The target was a CHY-type domain-containing protein.

Target sequence: MQEYFGIGLDSSSRCYHYHTKLDIVALKCAVCQKYYACYKCHDALEEHCFAATKSDETFPVLCGSCRQMLTLKEYKTGFCPYCRMLFNPNCQRHDSIYFSKE

Starting binder sequence: SQQQLEALLAEMQPFIASFAAQYRGMSREERARLLDENEERTKSYHRARRRLYIAVGYGGPGAEEDEELAARYLKKKKNA

Every structure and outcome described here is a model's prediction, and none was measured in an experiment.

The first mutant carried L74→N in helix 3 of the binder, and its predicted interface was about as good as that of the parent, the best design so far. Leucine had rested against target S96 and I97, whereas asparagine made hydrogen bonds to S96, including its backbone. Polar bonding seemed to make up for the lost packing, and the starting design remained the parent.

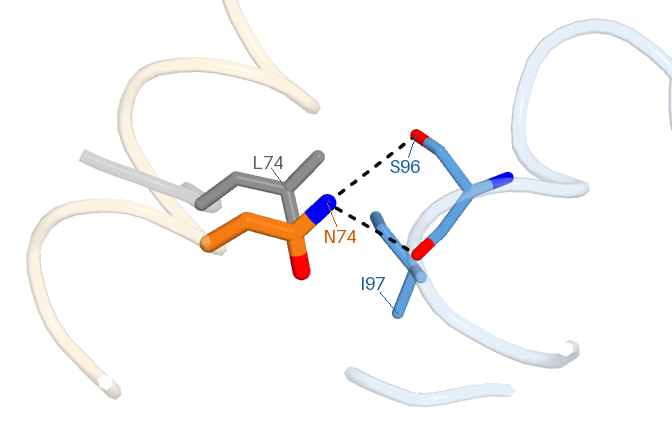
L74→N beside target S96 and I97, with the old side chain in gray, the new one in orange and target residues in blue. Only one of the repeated predictions is pictured each time, with dashes for its possible hydrogen bonds; the text counts only contacts that most of the models share.

According to the model, binding moved sharply downward after R31→Y in helix 2. The arginine had only grazed target Y82, and the mutant could not be placed on the target with confidence. So slight an original contact did not explain so large a loss. The parent kept R31.

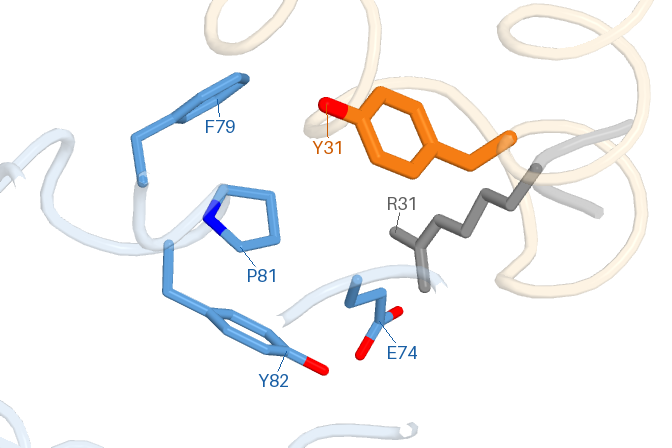
R31→Y, shown with target E74, F79, P81 and Y82.

Put simply, R49→P in helix 2 was predicted to leave the binder sticking about as tightly as before. Arginine had hydrogen-bonded to the backbone of target K76, while proline made no lasting contact. The binder shifted, bringing its T42 onto target T77 and its H46 to target Q92. These new contacts may have offset the loss, but the substitution was not kept.

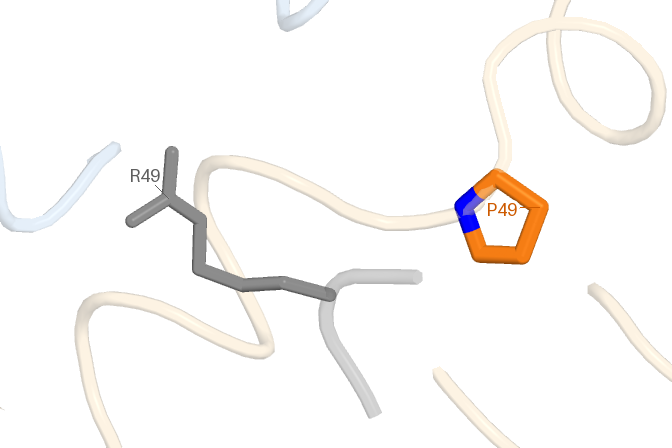
R49→P with the old binder laid onto the new pose and no target residue near enough to draw.

Per the model, K77→R in helix 3 probably boosted affinity. Lysine had touched target C49 and hydrogen-bonded to the backbone of F50. Arginine kept both contacts, leaned on target I97 and added bonds to the backbones of S96 and I97. Its branched guanidinium group can donate hydrogen bonds in several directions, which probably suited this cluster of backbone carbonyls. Binder D66 also gained links to target Y18 and K40. This mutant became the parent.

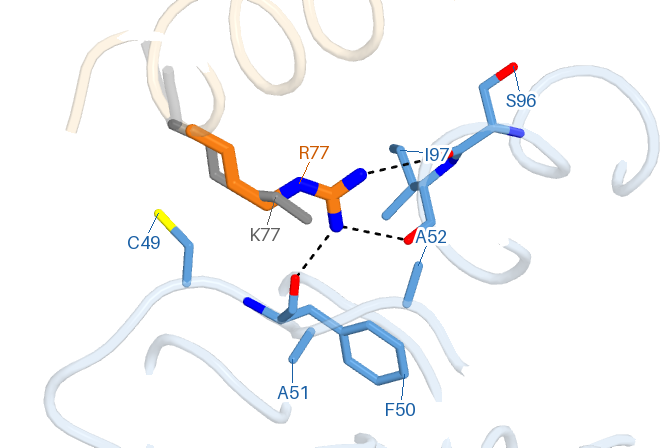
K77→R, shown with target C49, F50, S96 and I97.

The modelled interface for Y73→Q, also in helix 3, was likely worse than that of the new parent. Tyrosine had nestled among target Y39, D43, C49, F50 and I97, hydrogen-bonding to D43 and the F50 backbone. Glutamine held no stable contact. Its amide can form hydrogen bonds too, but it presumably lacked the reach and flat surface needed here, and it was discarded.

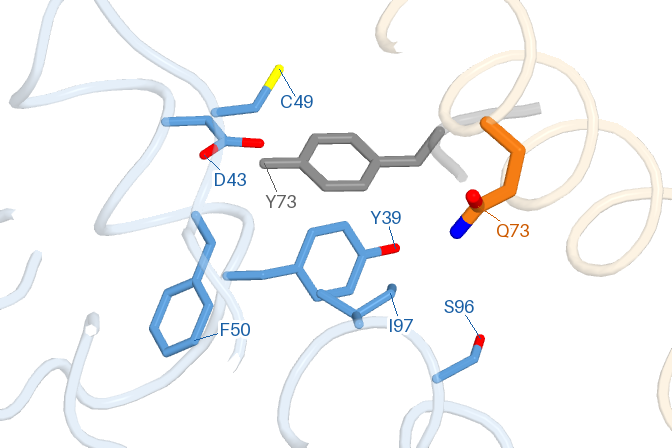
Y73→Q among target Y39, D43, C49, F50 and I97.

After D66→F in helix 3, computed binding moved downward. Aspartate had formed a salt bridge with target K40 and hydrogen bonds with Y18 and H94. Phenylalanine could make none of these, and in a shifted pose it lay against target L22, L86 and P89. The new hydrophobic contacts apparently did not repay the loss of the polar network, so the binder kept D66.

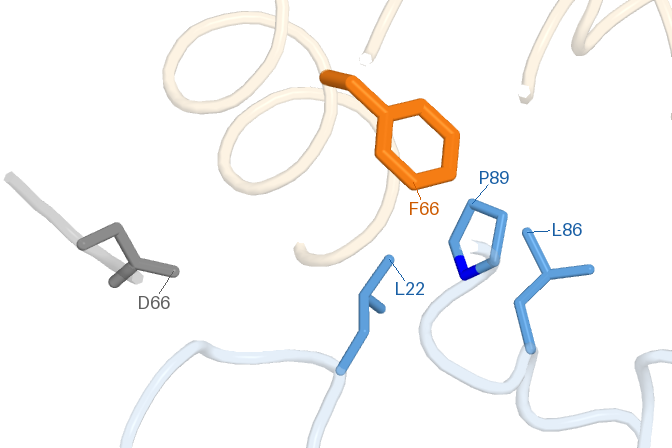
D66→F with target L22, L86 and P89, the old binder laid onto the new pose.

In plain terms, Y73→V was expected to make the binder stick less tightly. Valine maintained none of the tyrosine's packing, nor its bonds to target D43 and F50. A short, branched side chain probably could not span the distance from helix 3 to this part of the target. The parent was unchanged.

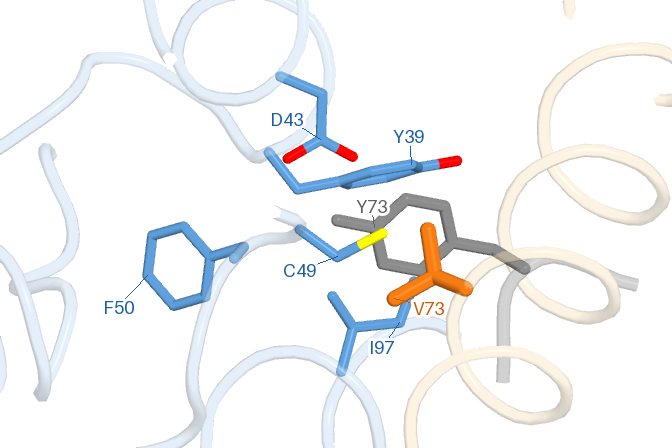
Y73→V, shown with target Y39, D43, C49, F50 and I97.

The model suggested that Y23→L in helix 1 lowered affinity. Tyrosine had hydrogen-bonded to target E74 and lain against E74, P81 and Y82, while leucine merely brushed target F79 and P81. Hydrophobic character alone seemed insufficient, although this substitution removed ring and hydroxyl together and could not separate their roles. The binder retained Y23.

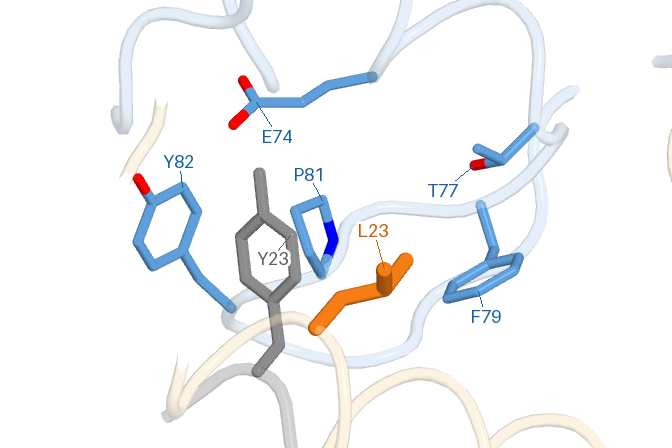
Y23→L beside target E74, F79, P81 and Y82.

With Y73→I, the predicted interface was likely poorer than the parent's. Isoleucine still reached target Y39 but gave up the tyrosine's other packing partners and its hydrogen bonds. Elsewhere, binder D66 lost its bonds to target Y18 and H94, which suggested that the tyrosine also helped position the rest of helix 3. The mutant was set aside.

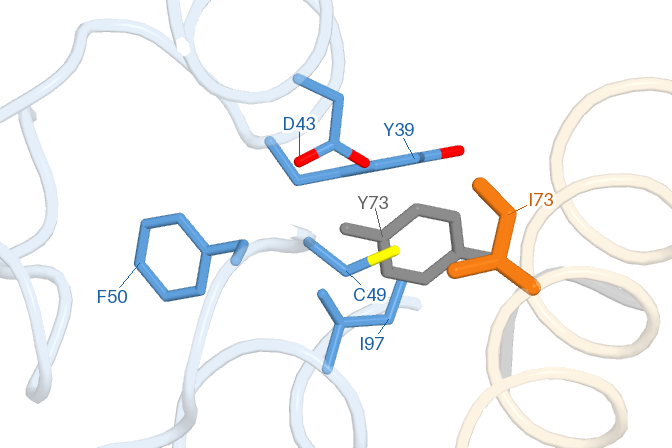
Y73→I among target Y39, D43, C49, F50 and I97.

Modelled binding moved neither clearly up nor down after I16→W in helix 1. Isoleucine had touched target F79, R84 and L86, whereas the larger tryptophan touched only F79. Binder F15 and Y45 lost their contacts with that ring, while binder R24 and R31 gained hydrogen bonds to target Y82. The added bulk appeared to redistribute contacts for no net gain, and the parent kept I16.

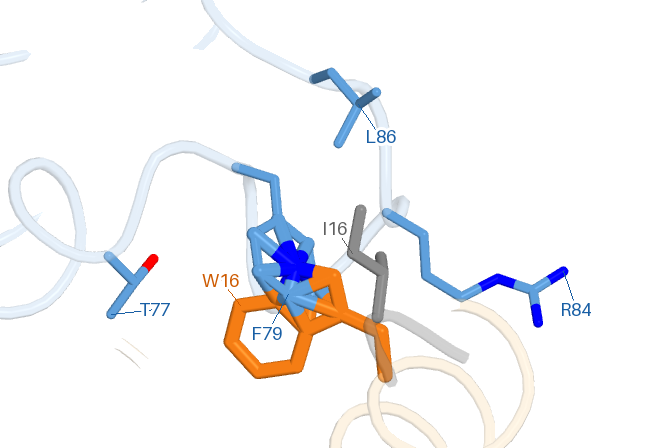
I16→W, shown with target T77, F79, R84 and L86.

Simply put, F19→M in helix 1 was predicted to make the binder stick more tightly. Phenylalanine had met target F79 and P81, and methionine met only F79, so the local contacts did not explain the gain. A flexible side chain may have let the binder settle differently: its T42, H46 and R49 found new contacts with target T77, P89 and G78, respectively, although its I16 and Y45 lost some. This mutant became the parent, with K77→R retained.

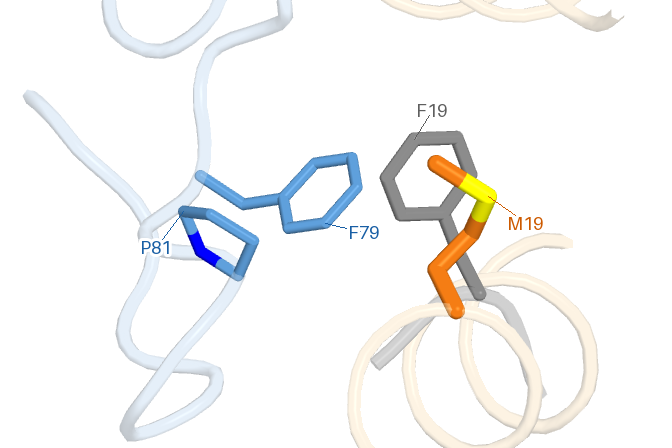
F19→M beside target F79 and P81.

Per the model, R77→F probably lowered affinity a great deal. Arginine had tied helix 3 to the backbones of target F50, S96 and I97, and no reliable binding arrangement emerged for the mutant. A phenyl ring cannot donate the hydrogen bonds that lysine and arginine had supplied here, a plausible reason for the drop. R77 stayed in the binder.

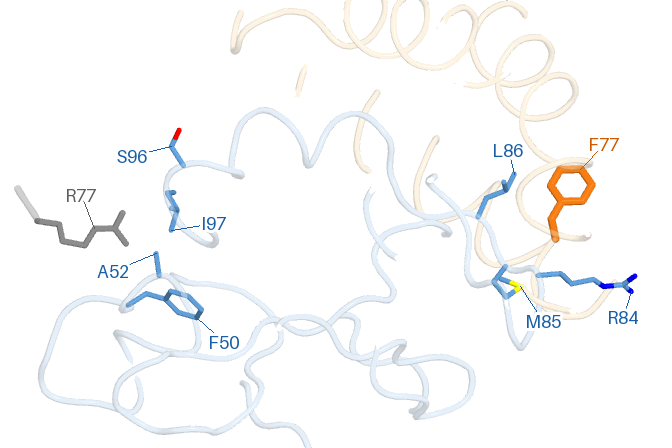
R77→F laid onto the earlier design's pose, with target residues including F50, A52, S96 and I97.

The computed interface for M19→I was roughly equal to that of the parent. Isoleucine sat against target F79, just as methionine had. This position seemed to accept either of these nonaromatic hydrophobic side chains, both smaller than the original phenylalanine. With nothing clearly gained, methionine was carried forward.

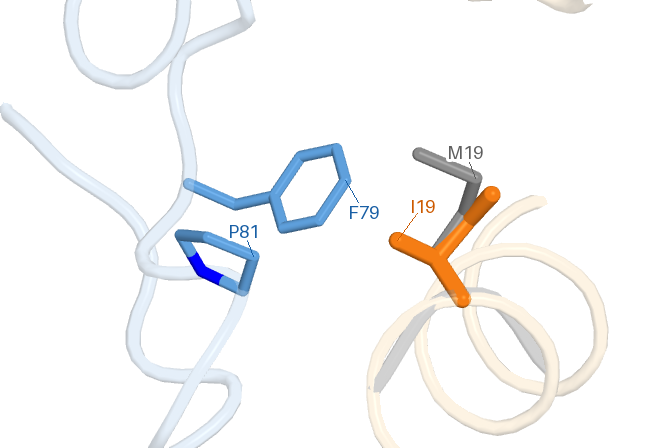
M19→I, shown with target F79 and P81.

Following A20→L in helix 1, predicted binding moved steeply downward. Alanine had touched only target R84, while leucine reached F79 and P81 as well. However, binder F15 came away from target F79, and binder Y23 lost its hydrogen bond and packing with target E74. The larger side chain probably crowded its neighbors out of place, so extra contacts at one position came at the expense of others. Alanine was kept.

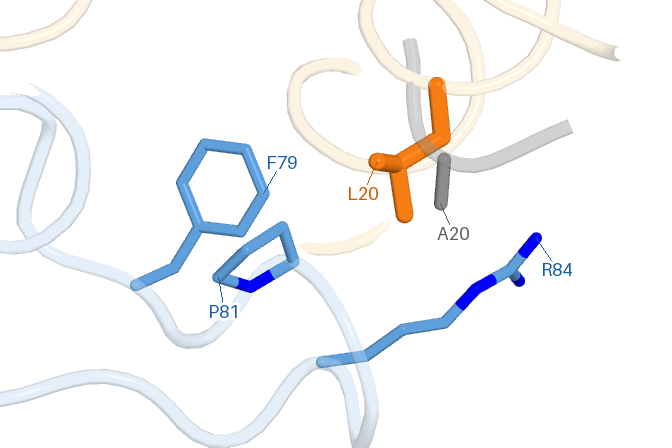
A20→L with target F79, P81 and R84, the old binder laid onto the new pose.

In short, Y58→L, in the loop between helices 2 and 3, was expected to loosen the binder's hold. In this parent, tyrosine had hydrogen-bonded to target T20 and rested on L22, alongside a backbone hydrogen bond with target N90. Leucine preserved only the backbone bond, and binder R50 lost contact with target Q92. The tyrosine's length and polar tip probably mattered in this pose, and it was retained.

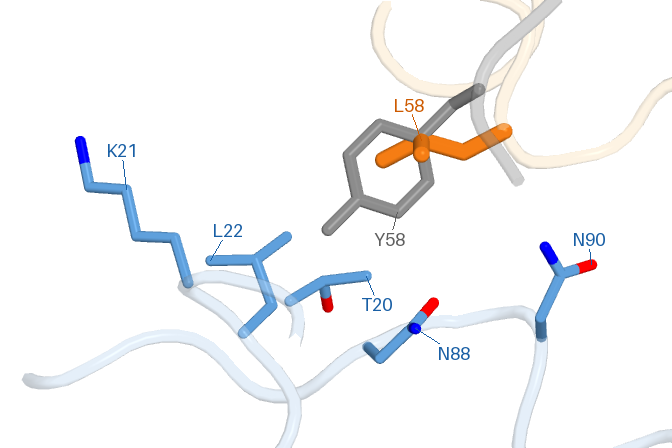
Y58→L beside target T20, L22, N88 and N90.

By the model's estimate, Y73→M reduced affinity. Methionine only skimmed target I97, where tyrosine had packed broadly and bonded to target D43 and F50. Like glutamine, valine and isoleucine, it offered neither an aromatic ring nor a hydroxyl, strengthening the inference that the site favored one or both. The parent stood.

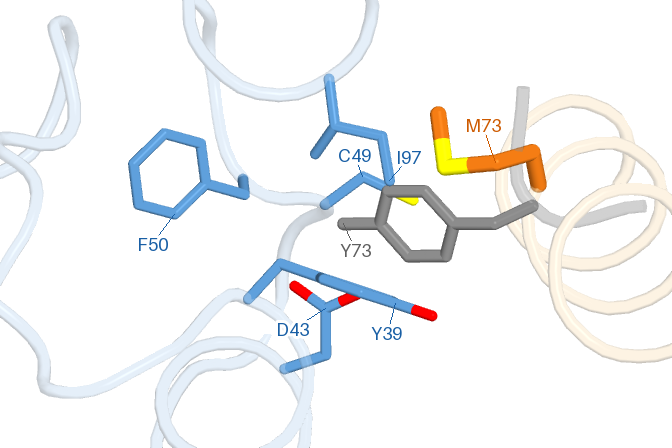
Y73→M, shown with target Y39, D43, C49, F50 and I97.

For R49→F in helix 2, the predicted interface was likely better than the parent's. Arginine had by then been bonding to the backbones of target G78 and F87 while lying across L86 and P89. Phenylalanine gave up those bonds but covered target L22 as well as L86 and P89, and binder Y53 and I54 gained contacts with target N88 and N90, respectively. A ring probably suited this nonpolar patch better than a charged group did. That reading fitted the earlier proline mutant, in which the arginine had seemed dispensable. The substitution joined the parent.

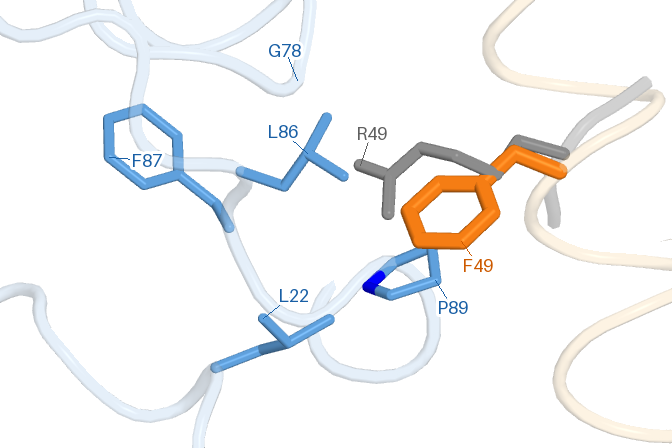
R49→F among target L22, G78, L86, F87 and P89.

Per the model, binding stayed about level after L69→E in helix 3. Leucine had made only glancing contact with target Y39 and K40, and glutamate formed a salt bridge with K40. Charged groups must shed some water to pair, a cost that may have cancelled the benefit. The substitution was not adopted.

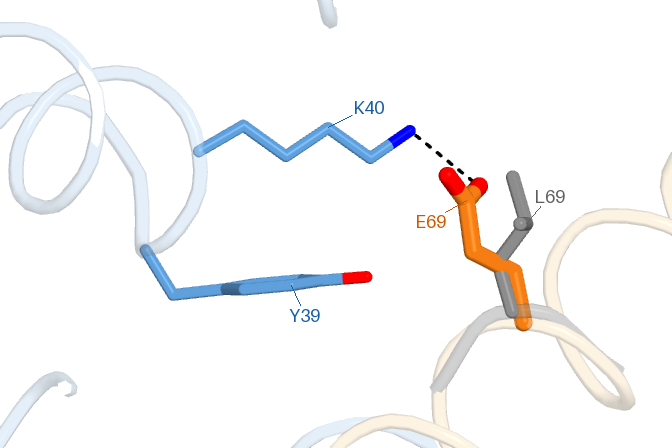
L69→E beside target Y39 and K40.

Put plainly, R31→L was predicted to make the binder stick far less tightly. Arginine had scarcely reached target Y82, while leucine pressed against target E74 and P81. Binder Y23 meanwhile lost its hold on target E74 and Y82. Leucine may have intruded on that tyrosine's site, although the uncertain structure of the R31→Y mutant left it open whether the two losses shared a cause. Arginine was kept.

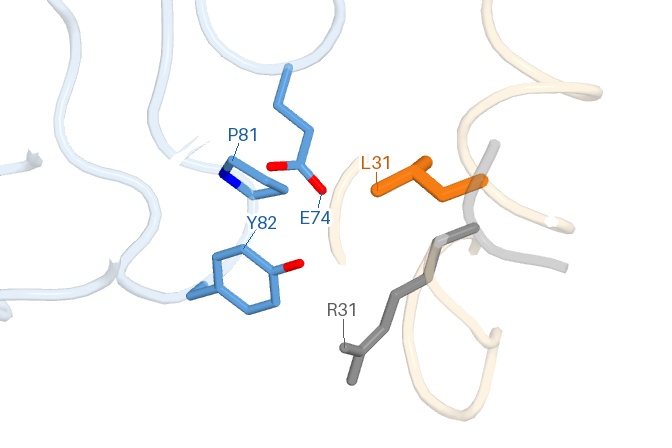
R31→L, shown with target E74, P81 and Y82.

The best design overall combined K77→R, F19→M and R49→F. It was predicted to bind far better than the starting design, with a confidently modelled interface.

Final binder sequence: SQQQLEALLAEMQPFIASMAAQYRGMSREERARLLDENEERTKSYHRAFRRLYIAVGYGGPGAEEDEELAARYLKKRKNA

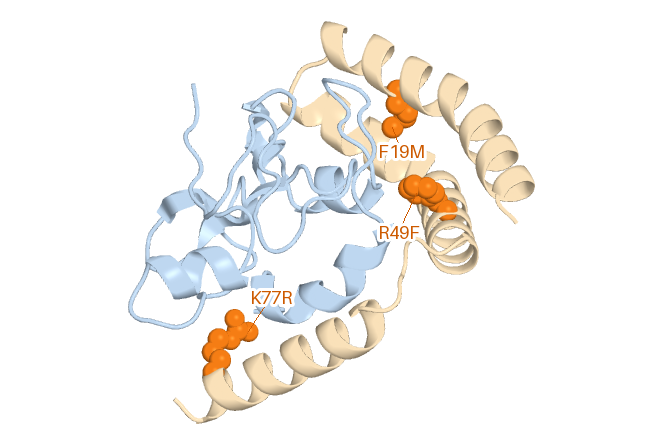
The whole final complex, with the target in pale blue, the binder in pale orange and side chains that differ from the start as orange spheres.

The predictions favored a binder that engaged this target with all three helices. On helix 3, they favored tyrosine at 73, to pack among target Y39, C49 and I97 and bond to D43 and F50, and arginine at 77, to reach the target backbone at F50, S96 and I97. Aspartate at binder position 66 suited the polar cluster of target Y18, K40, R93 and H94. Binder positions 69 and 74 were more forgiving, each tolerating a polar replacement for leucine.

On helix 2, the model preferred phenylalanine at 49, over the hydrophobic patch of target L22, L86 and P89. On helix 1, it preferred methionine or isoleucine at 19 against target F79, a small alanine at 20 beside target R84, and tyrosine at 23 against target E74, P81 and Y82. Extra bulk at binder position 16 brought no clear benefit, and in the binder's loop tyrosine outranked leucine at 58.

The changes to avoid, by these predictions, were trading the binder's Y23, Y58 or Y73 for nonaromatic residues, putting phenylalanine in place of its D66 or R77, enlarging its A20, and replacing its R31 with leucine or tyrosine. Binder A20 and R31 made little contact themselves, yet changing them brought some of the largest predicted losses, so a light touch on the target did not mean that a position was free to vary.